# Fitting a minibinder to a Vairimorpha exosome exonuclease

The surface this binder comes to cover, on an exosome complex exonuclease from Vairimorpha, is a patch of strands and loops bordered by helices. All structures and binding effects described here are computed, not measured.

Target sequence: MNKIETTLGIIHKSKGSALYKCADTSVLCTVDFNNRHEQSKIEEYDKLSIDIKFRNINNKSYDEYYSTLIKSVLKKCILNIDICKSVYINLIVDSTSSNTLWCSINALFLGLIECGIPLEYSLYASTSFTNKEDVFLYDKTGKLIWYHGFCNIKSINMDSVYEFYKYVKEVQDFTIKKNLTI

Starting binder, 66 residues: MSEKIKREVEIGDDEVEIRFYDEDDNEELIVTFFLNGFDPDELDVEELADAFQEEIEKGLEERRKQ

Predicted starting complex, target first:
């Protein structure tokens, strides 16, 4: 089993940050908010704005695809969280593998937790480790809430996916507790 | 039993999306497949939806046993 390594708070200027590593994939995530007063002058007040910059330093061909997909995850899975500001997310990735997407999503949620999103909204991305970048997004209770992929689920070992989710959750929950800000 | 799962399928140009709801219209799961130029008619969307519905129903059963 590939070891997951995580670090919170490594970019002091950002409201939240996380470094997430697994195998040959490394993801640095920063999360920042704009001043709401100034944002209201520019972008119709009362609207939440999410801006994601995704950059894989090894292969930039899919940066817009990953940015769009991750933005969709946030909108679909976090819209019921009261975020009243413009959110700027920067994902800097060093990856040559199919681990890019699930690592990036996990790094993102760790960054969001550090910046003040309540722990009950923690989400955990698991994978079947196929070459097609499947992502299985679970909540803290073990409920599958989002899937993205290219495969028929009947060909996937769902028990293996759930066991990996448990490992991901164990590592990330320990990381959050160690940070002492939670 | 009052645990009937409803679903909606949306087939777009680049994406197939399947949303599952409980009886009260709360979202249980969202499934997306990026087609990436793949013809959606080559997917058996109803078979895929059935497979994910089975996973949802297994999860509901496990939660009730707790």
């Amino acid at each position: 089993m590939n070891k997951i390594e995580t670090t919170l708070g490594i970019i002091h200027k950002s409201k939240g940050s996380a470094l997430y590593k697994c195998a040959d994939t490394s993801v640095l995530c920063t999360v920042d908010f704009n001043n709401r007063h100034e944002q209201s002058k520019i972008e119709e007040y009362d609207k939440l704005s999410i801006d994601i910059k995704f950059r894989n330093i090894n292969n930039k061909s899919y940066d817009e695809y990953y940015s769009t997909l991750i933005k969709s995850v946030l909108k679909k899975c976090i819209l019921n969280i009261d975020i009243c500001k413009s959110v700027y997310i920067n994902l800097i990735v060093d990856s040559t593998s199919s681990n890019t997407l699930w690592c990036s999503i996990n790094a993102l949620f760790l960054g969001l937790i550090e910046c003040g999103i309540p722990l009950e909204y923690s989400l955990y991305a698991s994978t079947s480790f196929t070459n097609k970048e499947d992502v299985f997004l679970y909540d803290k209770t073990g409920k599958l809430i989002w899937y993205h992929g290219f495969c028929n689920i009947k060909s996937i070992n769902m028990d293996s996916v759930y066991e990996f989710y448990k490992y991901v959750k164990e590592v990330q929950d320990f990381t959050i507790k160690k940070n002492l800000t939670i | 039993m009052s645990e009937k799962i409803k679903r909606e399928v949306e087939i777009g140009d680049d994406e197939v999306e399947i949303r599952f709801y409980d009886e009260d219209d709360n979202e249980e799961l969202i499934v997306t497949f990026f087609l990436n130029g793949f013809d959606p008619d080559e997917l058996d969307v109803e078979e895929l939806a059935d497979a994910f519905q089975e996973e949802i129903e297994k999860g509901l059963e496990e939660r009730r046993k707790q």

The starting design cannot be placed reliably on the target. Each variant changes the binder and is compared with the baseline, the best design so far.

## Variant 1

Problem: What does Leu29→Glu/Phe33→Tyr/Phe34→Ile, all in the third strand, do?

Solution: The calculation disfavors it. Neither design docks convincingly, so contacts cannot explain the drop. The starting design stays.

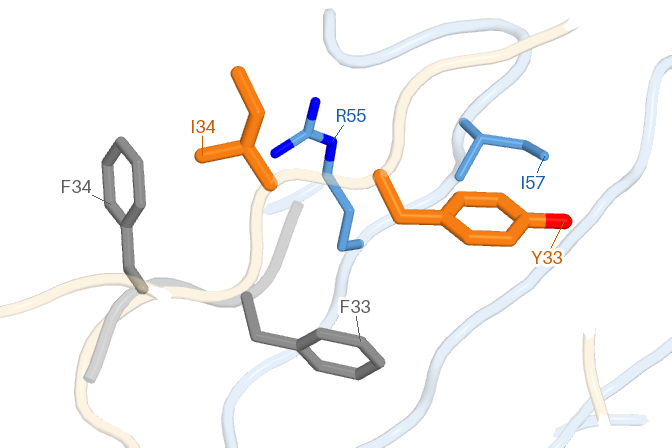
Phe33→Tyr/Phe34→Ile near target Arg55 and Ile57, with the old binder laid onto the new pose, old side chains gray, new ones orange and target residues blue. In every panel, a dashed line is a polar contact in that particular model; the text counts only contacts that most of the models share.

## Variant 2

Problem: How does Thr32→Phe/Ala51→Ser, in the third strand and the helix, compare?

Solution: It ranks about level with the baseline. The binder's position remains uncertain, and neither change is kept.

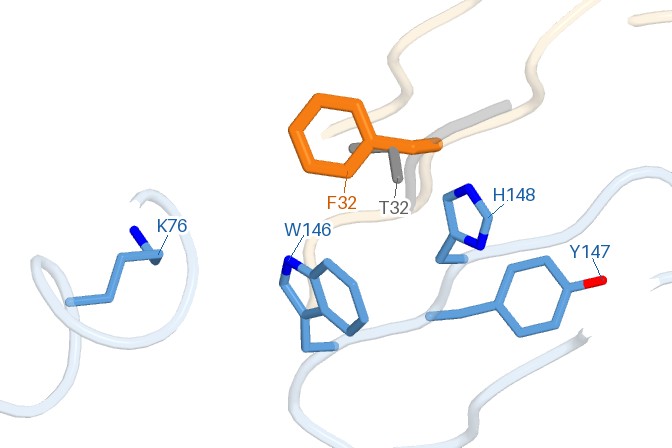
Thr32→Phe with target Lys76, Trp146, Tyr147 and His148.

## Variant 3

Problem: What follows from Arg63→Glu, near the end of the helix?

Solution: The variant is predicted to bind better and becomes the baseline. Glu63 has no lasting contact with the target, so the cause is unclear. One possibility is that the added negative charge suits this lysine-bearing surface.

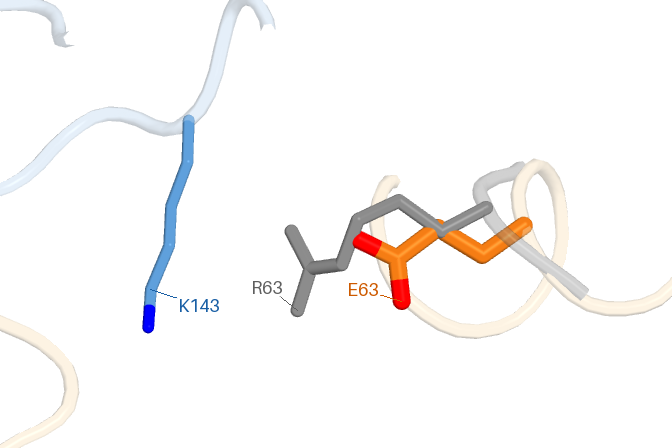
Arg63→Glu with target Lys143.

## Variant 4

Problem: How does Phe38→Ala/Ala51→Phe, in a loop and the helix, fare?

Solution: It scores above the baseline, and both changes carry forward. Ala51 had no consistent partner, whereas Phe51 rests against target Ile156 and Met158. Ala38 only grazes target Cys151, which Phe38 lay against. Binder Thr32 trades packing against target His148 for a hydrogen bond to the backbone of target Tyr147. Covering greasy side chains with the new ring plausibly helps, though neither change is tested alone.

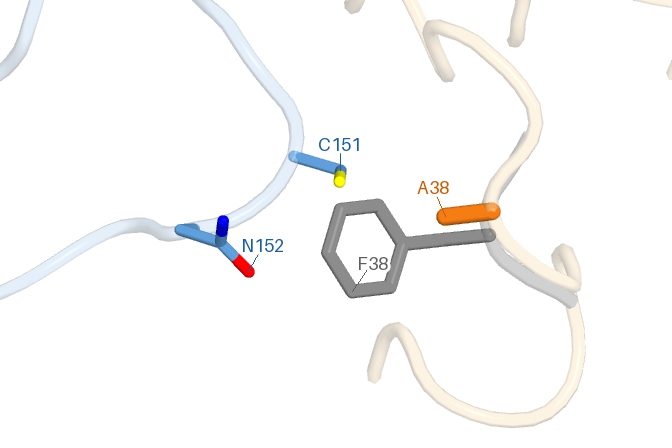
Phe38→Ala with target Cys151 and Asn152.

## Variant 5

Problem: What happens with Leu48→Phe/Phe52→Tyr in the helix?

Solution: It ranks far lower and is dropped. In the baseline, Leu48 meets target Ile153 and Phe52 meets target Tyr147; the variant has no dependable placement. Extra bulk or a buried hydroxyl may disturb that nonpolar fit.

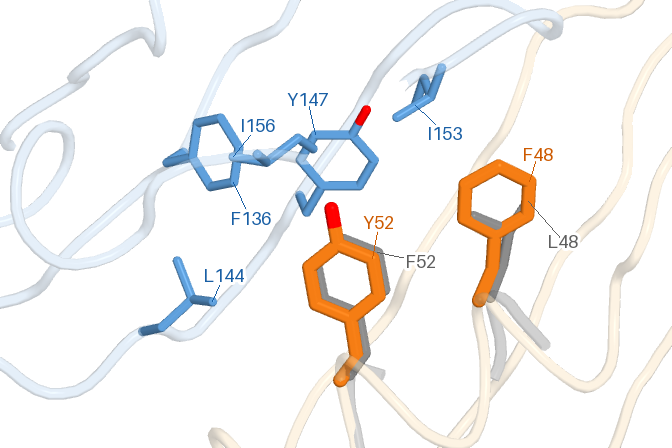
Phe52→Tyr/Leu48→Phe with target Phe136, Leu144, Tyr147, Ile153 and Ile156.

## Variant 6

Problem: What is the effect of Ile30→Val/Phe52→Ile, in the third strand and the helix?

Solution: Predicted binding is much worse, so the baseline stands. Val30 keeps the backbone hydrogen bonds to target Ile145 and Tyr147 and still touches target Trp146, but no longer reaches target Lys76. Ile52 leaves target Tyr147 and merely brushes target Ile153. Binder Phe51 also loses target Ile156. The smaller side chains probably leave the interface underfilled, despite new contacts from binder Thr32 and Phe33.

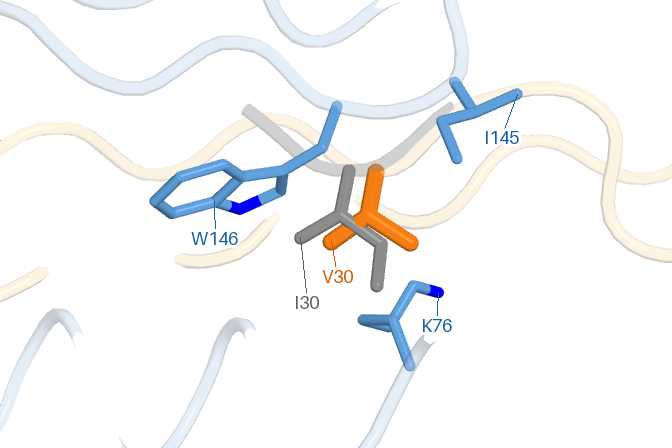
Ile30→Val with target Lys76, Ile145 and Trp146.

## Variant 7

Problem: What does Phe34→Ala in the third strand do by itself?

Solution: The ranking is essentially unchanged, and the variant is not adopted. Ala34 gives up packing against target Tyr62 and Tyr65 and a backbone bond to target Cys151. It retains the backbone bond to target Gly149 and contact with target Phe150. The ring seems dispensable, perhaps because neighboring binder residues compensate: Thr32 gains a hydrogen bond to target His148, and Phe33 shifts toward target Phe150 and Cys151.

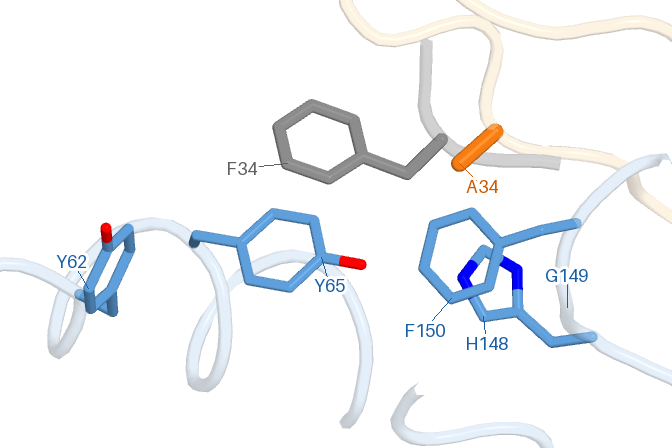
Phe34→Ala with target Tyr62, Tyr65, His148, Gly149 and Phe150.

## Variant 8

Problem: Where does Leu35→Met/Glu55→Arg, in a loop and the helix, land?

Solution: It scores far below the baseline and is discarded. Met35 loses leucine's faint contact with target Cys151, and Arg55 only skims target Met158, which Glu55 lay against. Binder Thr32 and Phe34 each lose a hydrogen bond to the target's backbone. Looser strand pairing may outweigh a new salt bridge between binder Glu47 and target Lys154.

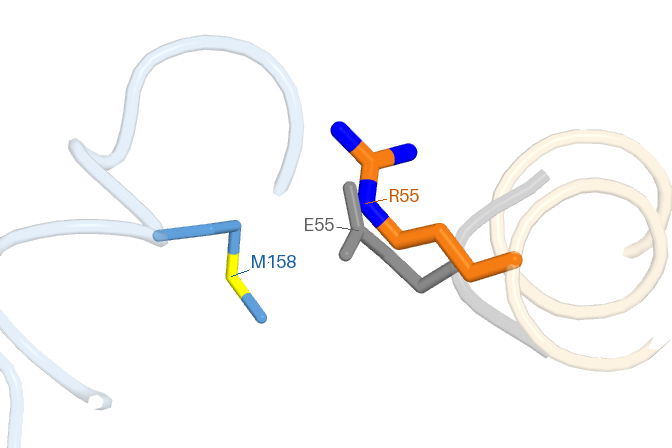
Glu55→Arg with target Met158.

## Variant 9

Problem: What comes of Glu28→Gly/Ala38→Ser/Phe51→Tyr, spanning strand, loop and helix?

Solution: The calculation strongly disfavors it, and nothing is kept. Gly28 cannot make glutamate's salt bridge to target Lys143, and Ser38 loses a marginal contact with target Cys151. Tyr51 sits against target Ile153 instead of Ile156 and Met158. Its hydroxyl may suit that greasy patch poorly, while glycine may loosen the strand.

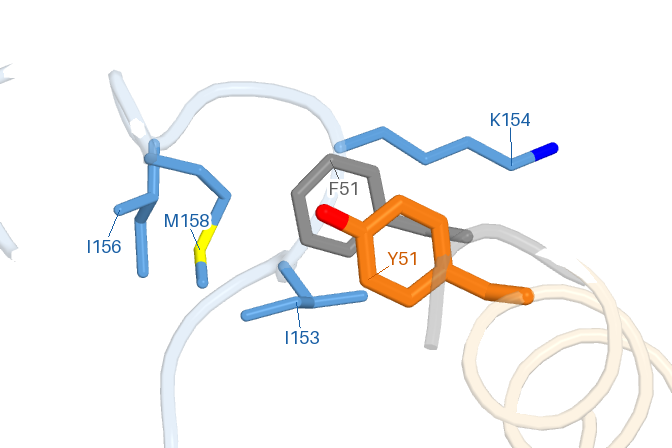
Phe51→Tyr with target Ile153, Lys154, Ile156 and Met158.

## Variant 10

Problem: How does the second strand respond to Glu15→Met/Arg19→His?

Solution: The variant scores about the same, leaving the baseline in place. Met15 lies against target Tyr65 more fully than glutamate did. His19 removes a positive charge beside target Lys76 and hardly meets it. Both look helpful chemically, but binder Phe34 loses its backbone bond to target Cys151, which may offset any gain.

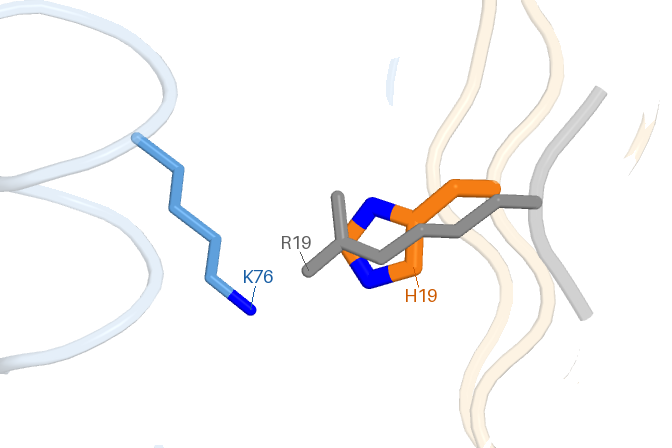
Arg19→His with target Lys76.

## Variant 11

Problem: What does Glu28→Val/Leu29→Val/Phe52→Ala, in the third strand and the helix, yield?

Solution: It is predicted to bind far worse and is set aside. The binder no longer settles into a credible position. In the baseline, Glu28 pairs with target Lys143, Leu29 nestles against target Leu144, Ile145 and Trp146, and Phe52 meets target Tyr147. Removing a charge and shrinking two hydrophobic side chains probably takes away too much support.

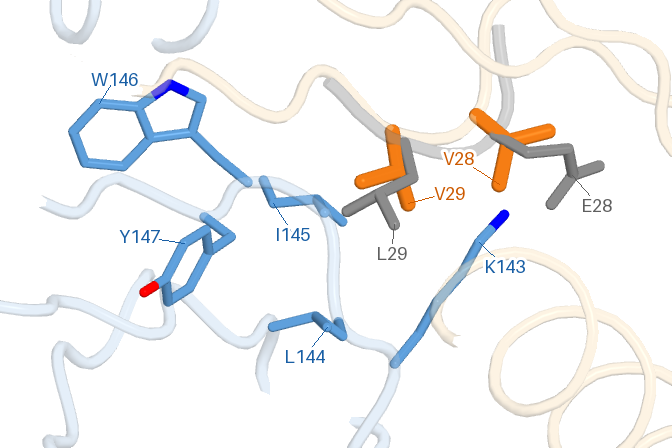
Leu29→Val/Glu28→Val, laid onto the earlier design's pose, with target Lys143, Leu144, Ile145, Trp146 and Tyr147.

## Variant 12

Problem: How does Glu28→Gln/Val31→Ala/Phe34→Ala in the third strand perform?

Solution: It ranks higher, and all three changes enter the baseline. Gln28 replaces the salt bridge to target Lys143 with a hydrogen bond. Ala31 touches target Tyr147, as valine did. Ala34 again sheds target Tyr62, Tyr65 and the Cys151 bond while keeping Gly149 and Phe150. Binder Thr32, Phe33 and Asn36 gain contacts with target His148, Cys151 and Phe150, respectively.

Since Phe34→Ala alone was neutral, the gain presumably involves the other changes. Smaller side chains may let the strand seat better.

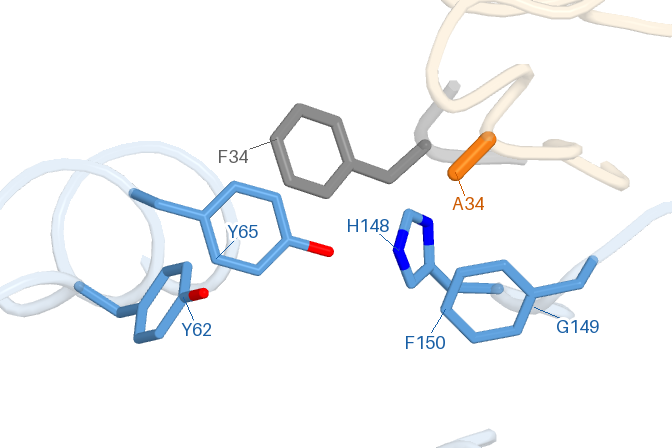
Phe34→Ala with target Tyr62, Tyr65, His148, Gly149 and Phe150.

## Variant 13

Problem: What results from Glu17→Leu/Leu29→Tyr/Leu35→Lys, in two strands and a loop?

Solution: It falls far below the baseline in the ranking and is not retained. No trustworthy binding arrangement remains. Leu17 cannot reproduce glutamate's salt bridge to target Lys76, and tyrosine may crowd leucine's place against target Leu144, Ile145 and Trp146. Lys35 adds charge where leucine lightly met target Cys151. Any of these could contribute.

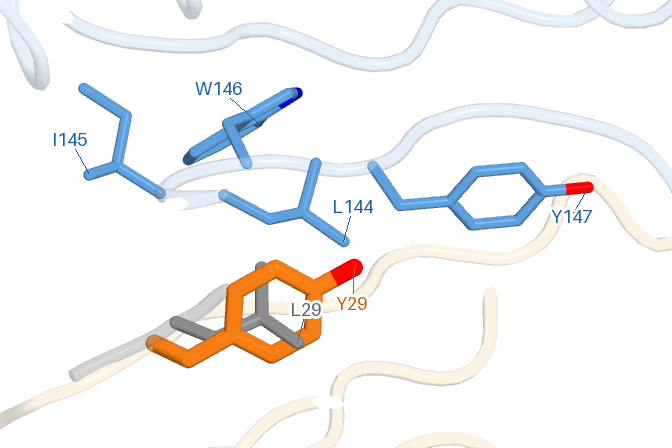
Leu29→Tyr with target Leu144, Ile145, Trp146 and Tyr147.

## Variant 14

Problem: What about Gln28→Met/Leu29→Lys/Glu47→Thr, in the third strand and the helix?

Solution: It is heavily disfavored by the calculation, so the baseline holds. Docking again becomes unreliable. Methionine is a poor substitute for glutamine in hydrogen bonding to target Lys143, and threonine cannot form Glu47's salt bridge to target Lys154. Lys29 brings charge to a hydrophobic position. All three are plausible costs.

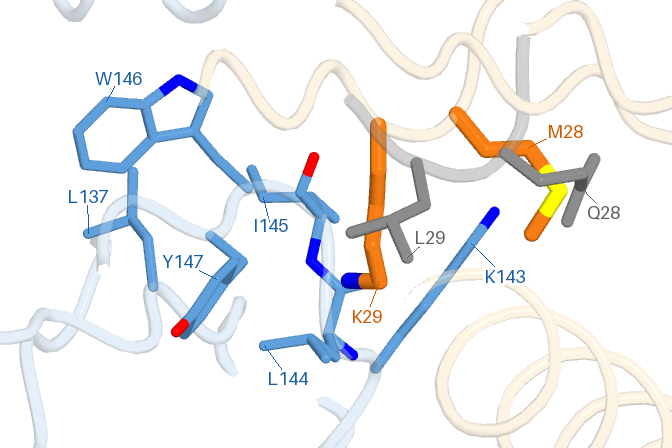
Leu29→Lys/Gln28→Met, laid onto the earlier design's pose, with target Leu137, Lys143, Leu144, Ile145, Trp146 and Tyr147.

## Variant 15

Problem: What does Leu48→Trp/Phe52→Ile in the helix do?

Solution: The variant ranks much lower and is left behind. Trp48 reaches the same target residues as leucine, Cys151 and Ile153. Ile52 keeps target Tyr147 but loses Phe136 and Leu144. Binder Leu29 and Phe51 also lose target Trp146 and Ile156, respectively, suggesting that the redistributed bulk disturbs the wider fit.

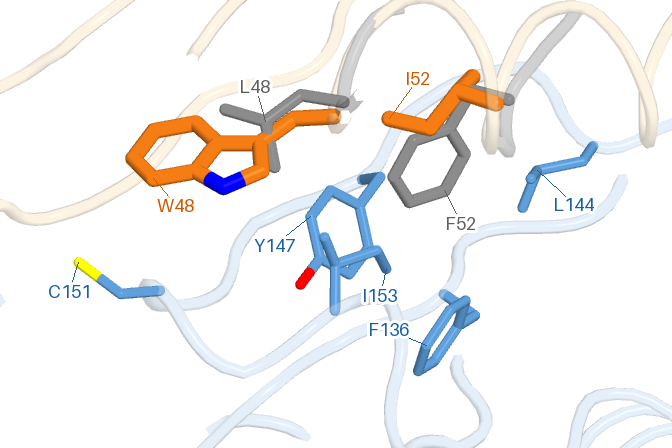
Phe52→Ile/Leu48→Trp with target Phe136, Leu144, Tyr147, Cys151 and Ile153.

## What this target asks of a binder

Variant 12 is the best design, ranking far above the start with a confidently modelled interface. It carries Glu28→Gln/Val31→Ala/Phe34→Ala/Phe38→Ala/Ala51→Phe/Arg63→Glu.

Final binder: MSEKIKREVEIGDDEVEIRFYDEDDNEQLIATFALNGADPDELDVEELADFFQEEIEKGLEEERKQ

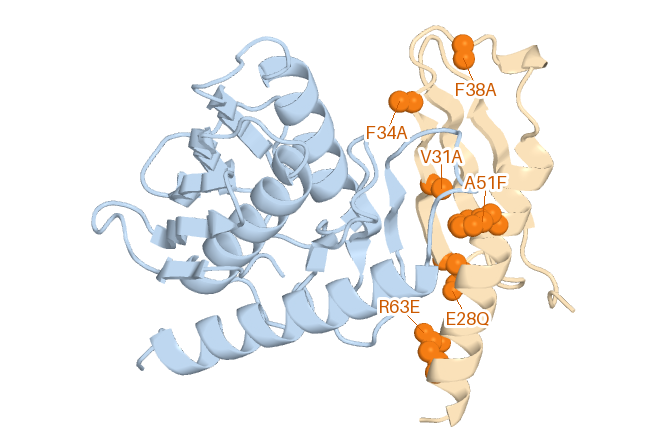
The final complex, with the target pale blue, the binder pale orange and side chains that differ from the start as orange spheres.

The predictions favor a strand that pairs, through binder Ile30, Thr32 and Ala34, with the backbone of target Ile145, Tyr147 and Gly149. Alanine suffices at binder positions 31 and 34, while Thr32 offers a hydrogen bond to target His148.

They also favor closely fitted hydrophobic side chains. Binder Leu29 covers target Leu144 to Trp146, and binder Phe33 and Leu48 meet target Cys151. Binder Phe51 spans target Ile153, Ile156 and Met158, and binder Phe52 reaches target Phe136, Leu144 and Tyr147. Around this core, target Lys76, Lys143 and Lys154 find acidic or polar partners in binder Glu17, Gln28 and Glu47.

The calculations argue against replacing binder Leu29 or Phe52, enlarging binder Leu48, or stripping the lysines of their partners. Each of these was tried only alongside other changes, so its individual cost remains uncertain.